Interviewer: A phenylalanine sits among aliphatic side chains at this site on MntA, a protein adenylyltransferase from Thermococcus cleftensis, with charged residues nearby.

The target sequence is: MAMLTLEEIESILTAHKKELRERFGVREIGVFGSYVRGEAKEDSDVDILVDFEEIPSLLKFIELEEYLEALLGLRVDLVMKSSLKSGIAKTVLREVVYV

The starting minibinder, 63 residues long, is: SLPRVAKGILAFFPEEVPGADPEEVNDREDMIDFLRTAMASPLFPQVPEEVRQQMRDMLEALQ

In silico complex, binder last:
């Protein structure tokens, strides 16, 4: 099983929300996928949906993903709301838990 | 790392890109192949211009 619960992930993200906004330009951030559905396993990535004030550079996006992995101690699959794949968009937006 | 860069590039694409697997990008030749595949995709024009230019610059530098 994963080392964190959804509640713990939400708590960590909430605690760092100011830095996410100020350093990375994050407007909204939420969790979706297996952690929200209660299906997460030990090797599951944490699926995180992010929306930005402005679309970031490639470098900044990579830095954010690394930052989140460092905060959570888990692999993160970071997805931009602006580029959400059409085949999964409805499901993701329905289940996402914003912090 | 090269897999993380490849994954980051795909995050800017609006759909999956067939044949572009970030997990298989481990060296220079893999990154060249990845960039060529992604840039040849009909989805590439929908990627933000700054990222498209970065991909072109990366490919040129690696070749």
């Amino acid at each position: 099983m994963a080392m964190l619960t959804l509640e713990e992930i939400e708590s960590i993200l909430t605690a760092h929300k100011k830095e996410l906004r100020e350093r990375f330009g994050v407007r909204e951030i939420g969790v979706f996928g297996s952690y929200v559905r209660g299906e997460a396993k030990e090797d599951s990535d944490v699926d995180i949906l992010v929306d930005f004030e402005e679309i970031p550079s490639l470098l900044k996006f990579i830095e954010l993903e690394e930052y989140l992995e460092a905060l959570l101690g888990l692999r993160v699959d970071l997805v931009m709301k602006s580029s959400l794949k059409s085949g999964i968009a409805k499901t993701v937006l329905r289940e996402v838990v914003y912090v | 790392s090269l897999p993380r860069v490849a994954k980051g590039i795909l995050a800017f694409f609006p759909e999956e890109v067939p044949g572009a697997d970030p997990e298989e990008v481990n060296d220079r030749e893999d990154m060249i192949d990845f960039l060529r595949t992604a840039m040849a995709s009909p989805l590439f024009p929908q990627v933000p211009e700054e990222v498209r230019q970065q991909m072109r610059d990366m490919l040129e530098a690696l070749q």

What kind of evidence do we have?

Designer: Every structure and binding outcome here is a computed prediction, and none is measured.

Interviewer: What consequence does G8A/T37K/A38S have for binding? Binder G8, in the first helix, grazes target L58, I62 and that phenylalanine, F61. The other two make no lasting contact.

Designer: Essentially none is predicted, so the start remains the parent, the design we build on. A8 rests against target F61 and I62, but binder V5 loses I62, perhaps offsetting the gain.

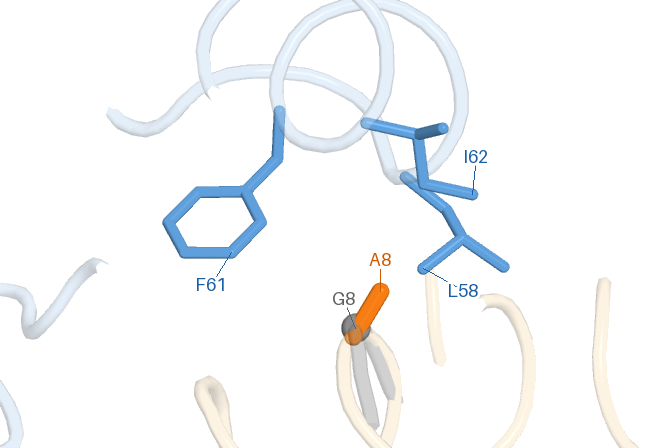
G8A beside target L58, F61 and I62, with the old side chain gray, the new one orange and target residues blue. Each close-up shows one of several predicted models, with close polar atoms joined by dashes; some don't hold up in repeat predictions, and the text doesn't count them.

Interviewer: Does F12M/Q54V raise, lower or preserve binding? Binder F12 lies against target I55, L58, F61 and M80, while Q54 skims L58.

Designer: It lowers predicted binding sharply. M12 keeps the other contacts but loses I55, as does binder P48, and V54 still skims L58. The ring probably fills this hydrophobic patch better, though neither change is isolated.

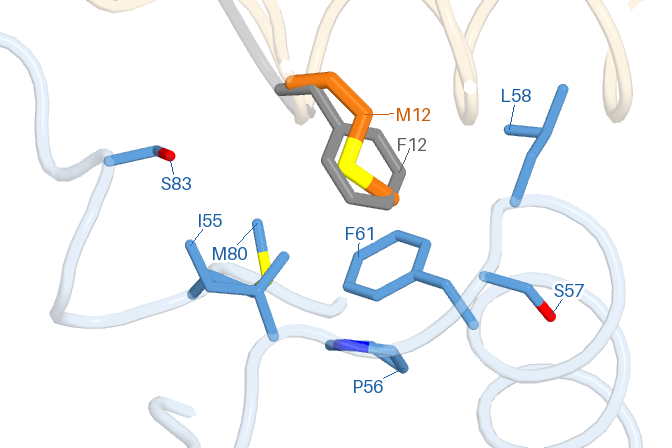
F12M with target I55, L58, F61 and M80.

Interviewer: Does R4Y/G8I/A11R push affinity up or down? Binder R4 forms salt bridges with target E65, E66 and E69, while G8 and A11 face target F61.

Designer: Far down, in the prediction, with no reliable placement of the binder. Lost charge pairing or crowding near F61 could be responsible.

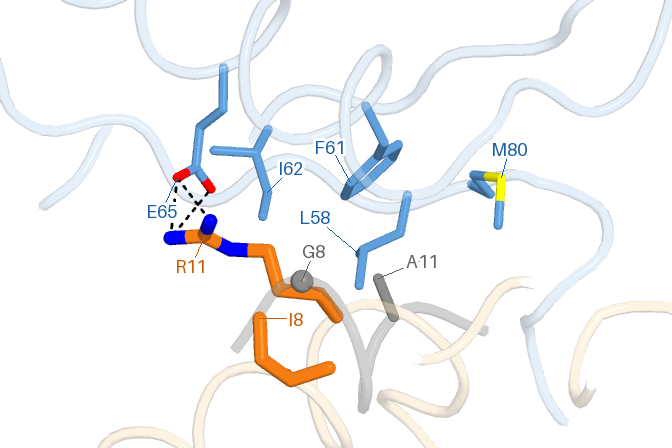
A11R and G8I with target L58, F61, I62, E65 and M80.

Interviewer: What does G8A/D21Y/E60A do? Of these binder residues, only G8 brushes the target.

Designer: Predicted binding is about unchanged. A8 again meets target F61 and I62, while binder R4 and V5 let go of I62, which looks like another trade.

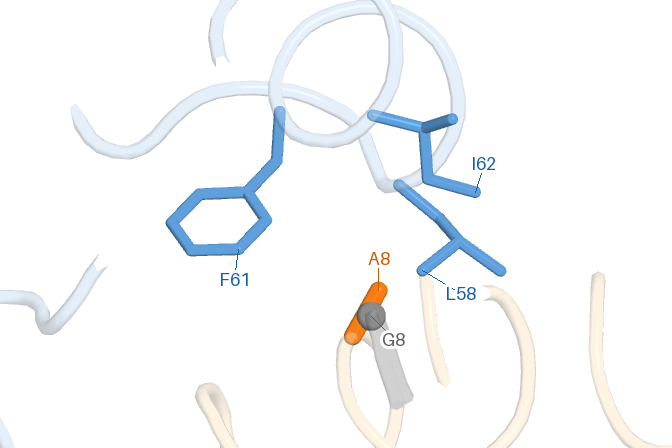
G8A with target L58, F61 and I62.

Interviewer: Is binding raised, lowered or preserved by R4Y/K7R? Binder R4 pairs with the glutamates, and K7 bridges target E65 and D77 and hydrogen-bonds to the V76 backbone.

Designer: Greatly lowered, as modelled, and the binder's position becomes uncertain. Tyrosine removes a charge and arginine reshapes one, so either might upset the pairing.

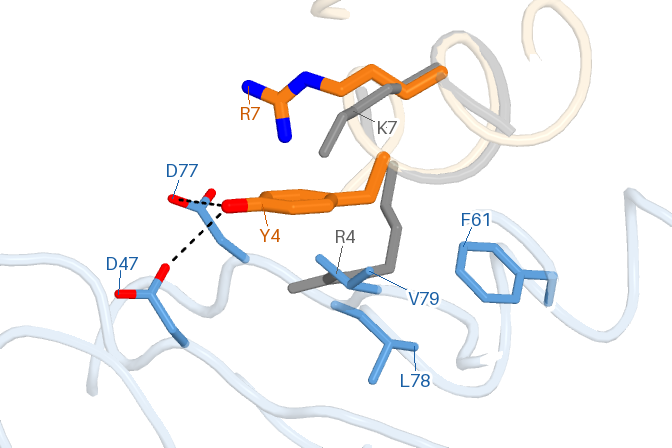
R4Y/K7R near target F61, D77 and L78, with the old binder overlaid on the new pose.

Interviewer: Which way does V5F/F12S move affinity? Binder V5 touches target I62, and F12 covers the hydrophobic patch.

Designer: Computed affinity falls steeply, and no dependable arrangement emerges. Small, polar serine probably leaves the patch uncovered, though the bulk of F5 may also matter.

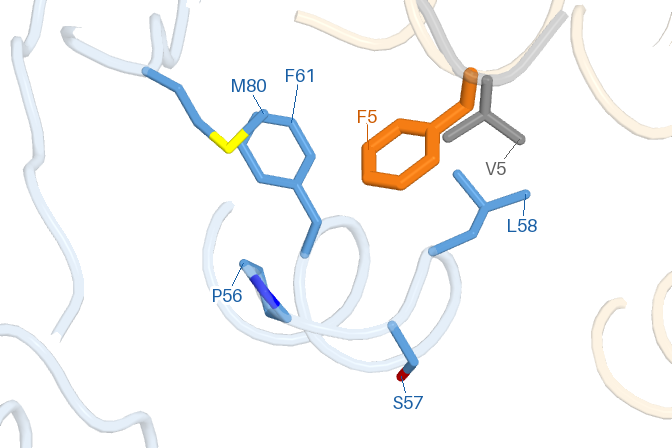
V5F near target L58, F61 and M80, with the old binder overlaid on the new pose.

Interviewer: What follows from R4L/K7M/F13W? Binder R4 and K7 make those salt bridges, and the F13 backbone hydrogen-bonds to target K85.

Designer: Predicted binding becomes much weaker, with a placement too doubtful for reading contacts. Leucine and methionine cannot pair with acidic side chains, a likely cause, although tryptophan may contribute.

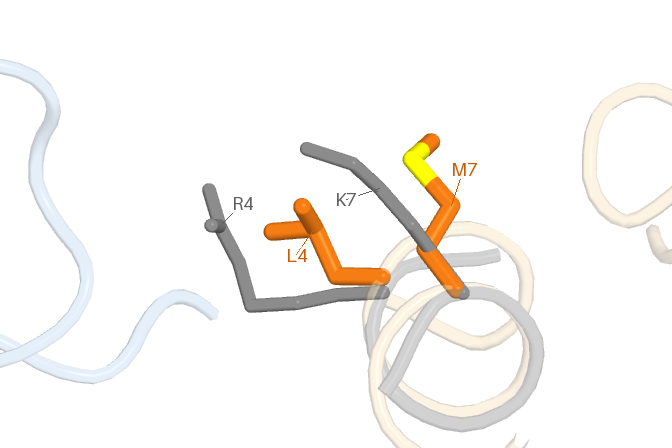
R4L/K7M with the old binder overlaid on the new pose and no target residue near enough to draw.

Interviewer: Does G8A/E16P/E50K raise, lower or preserve binding? Binder G8 only grazes its patch, E16 brushes target K85, and E50 brushes target S57.

Designer: It raises predicted binding, and this mutant becomes the parent. A8 meets F61 and I62, P16 leans on K85, and K50 touches S57 and hydrogen-bonds to the target's I55 backbone. Earlier mutants with G8A are neutral, which points toward P16, K50 or the combination.

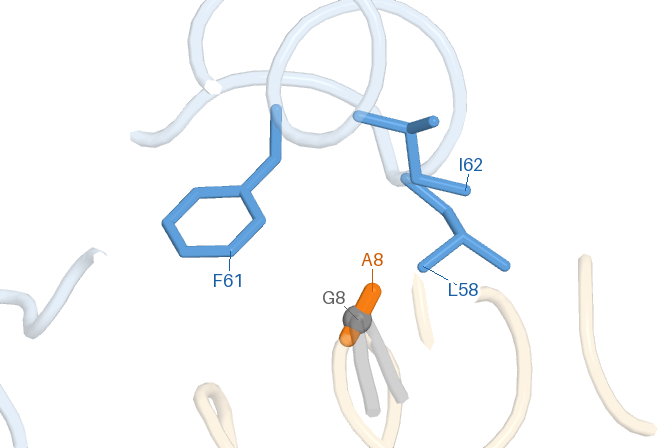
G8A with target L58, F61 and I62.

Interviewer: I'd welcome your opinion on E24D/Q54E. Binder E24 has no stable contact, while Q54 now touches target L58 and hydrogen-bonds to its backbone.

Designer: Expected affinity goes slightly up, and both changes are carried forward. E54 keeps those contacts and adds target S57, while D24 stays unengaged. A carboxylate may suit the backbone amides at the start of the target helix.

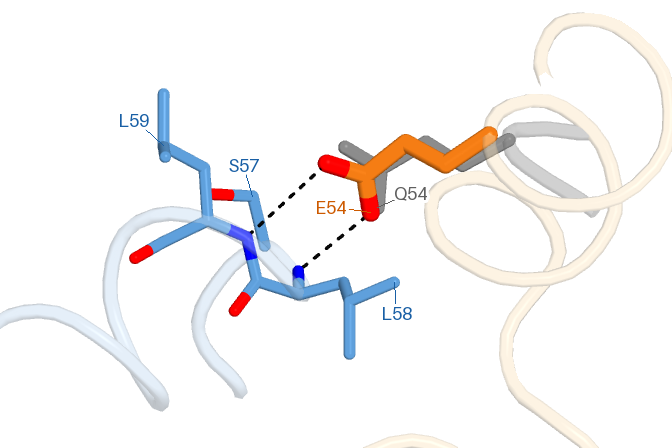
Q54E with target S57, L58 and L59.

Interviewer: What consequence does F13Q/E15Q/K50L have? Binder F13, E15 and K50 hydrogen-bond to target K85, S86 and I55, respectively.

Designer: Modelled binding becomes far weaker. Q13 keeps its backbone bond, but Q15 and L50 lose their hydrogen bonds. Binder K7 also loses its bridge to target D77, and binder L10 its backbone bond to K85. These losses probably add up.

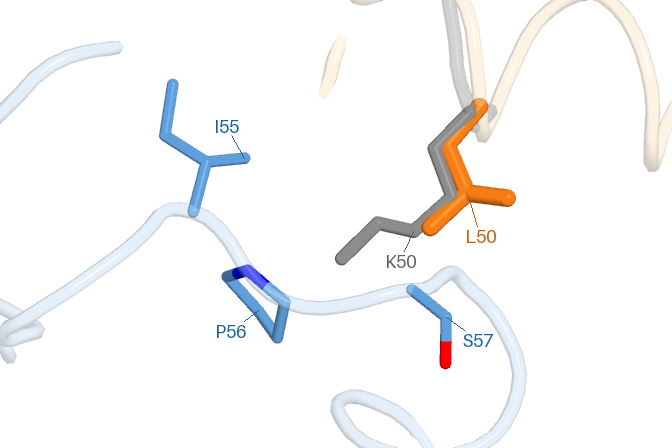
K50L with target I55, P56 and S57.

Interviewer: Does P48I/E54W strengthen, weaken or preserve binding? Binder P48 rests on target I55, and E54 on S57 and L58.

Designer: It greatly weakens predicted binding, leaving no trustworthy pose. Proline may shape its loop, and tryptophan may be too large to replace glutamate there.

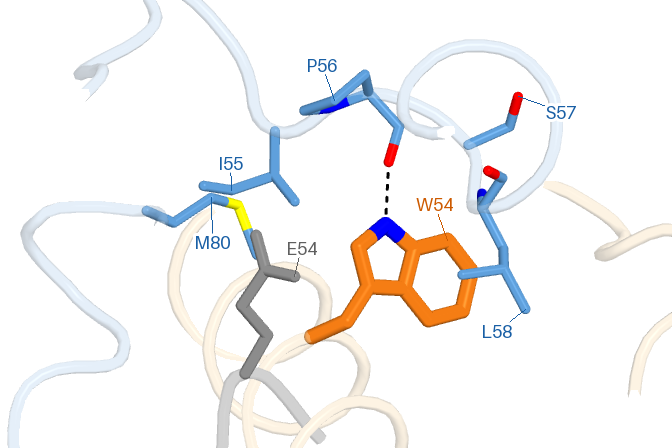
E54W near target I55, S57 and L58, with the old binder overlaid on the new pose.

Interviewer: Is affinity up or down with L10D/E60A? Binder L10 bonds to target K85 through its backbone, and E60 has no lasting partner.

Designer: Slightly up, by prediction, making this the parent. D10 keeps the bond and adds a salt bridge to K85. That is the likelier cause, since A60 stays unengaged and also appears in an earlier neutral mutant.

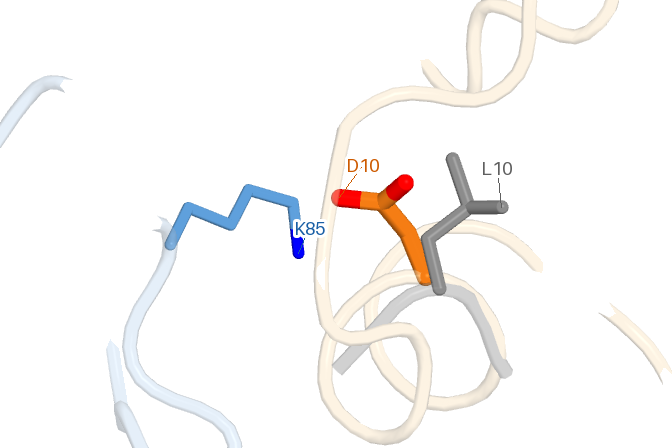
L10D with target K85.

Interviewer: What effect does V5I/K50Q/D57E have? Binder V5 touches target I62, K50 meets target I55 and S57, and binder D57 has no regular contact.

Designer: Hardly any is predicted, so the parent stays. I5 only skims I62, and Q50 keeps S57 but loses the I55 bond. Binder K7 also loses its links to target E65 and V76. The contacts don't explain why this costs so little.

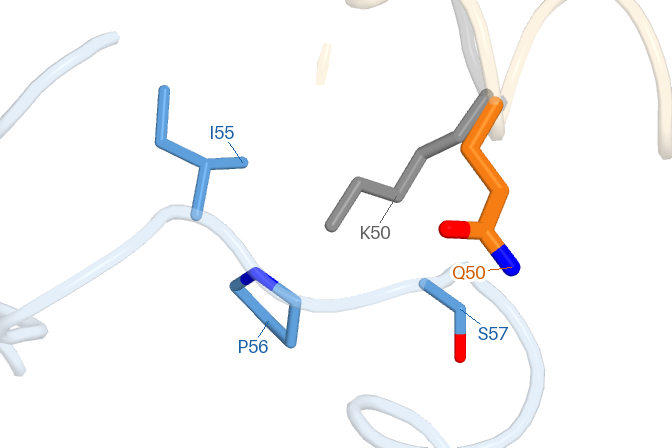
K50Q with target I55, P56 and S57.

Interviewer: Does K50I/E54Q raise, lower or preserve binding? Binder K50 bonds to the target backbone at I55, and E54 now does so at L58 and L59.

Designer: It lowers computed binding. I50 retains only target S57, and Q54 only L58. Since the previous mutant tolerates losing the I55 bond, I suspect the missing carboxylate or the branched isoleucine.

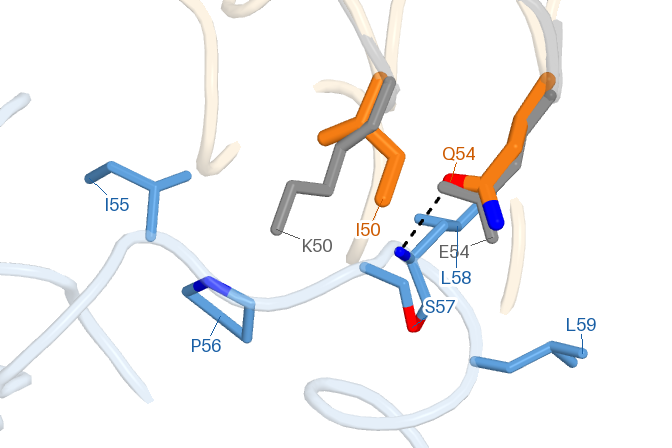
E54Q and K50I with target I55, S57, L58 and L59.

Interviewer: Where does K7Y/F12W push affinity? Binder K7 links target E65, D77 and V76, and F12 spans I55, L58, F61 and M80.

Designer: Far down, in the prediction. Y7 holds no steady partner, and W12 touches target I55, P56 and M80 but leaves L58 and F61. Lost salt bridges and an oversized ring could both contribute.

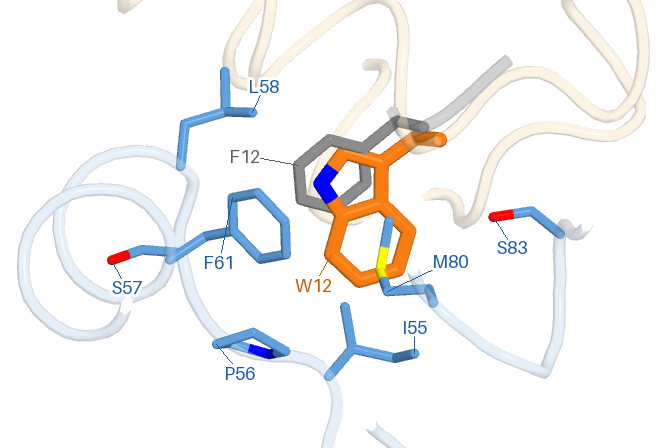
F12W with target I55, P56, L58, F61 and M80.

Interviewer: Which design comes out best overall?

Designer: The one carrying G8A/L10D/E16P/E24D/E50K/Q54E/E60A, predicted to bind far better than the start, with a confidently modelled interface.

Its sequence is: SLPRVAKAIDAFFPEPVPGADPEDVNDREDMIDFLRTAMASPLFPQVPEKVRQEMRDMLAALQ

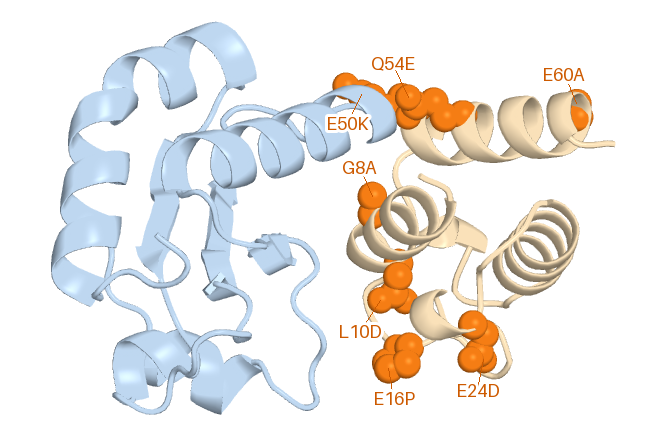
The whole final complex, with the target pale blue, the binder pale orange and side chains that differ from the start as orange spheres.

Interviewer: What does this target want from a binder?

Designer: The predictions favor a first helix with a hydrophobic face and charged ends. Binder F12 covers target I55, L58, F61 and M80, supported by V5, I9 and small alanines at 8 and 11. Positive R4 and K7 pair with the target's acidic E65, E66, E69 and D77.

Around that core, they favor an acidic D10 and a compact P16 beside target K85, with binder E15 bonding to S86. Binder P48 rests on target I55, while a long polar side chain at 50 and a glutamate at 54 meet the stretch from I55 to L59.

Because the changes come in groups, individual blame is uncertain. Still, the predictions argue against removing the charges at binder positions 4 and 7, replacing F12, adding bulk at 8 and 11, or putting hydrophobic side chains at 50 and 54.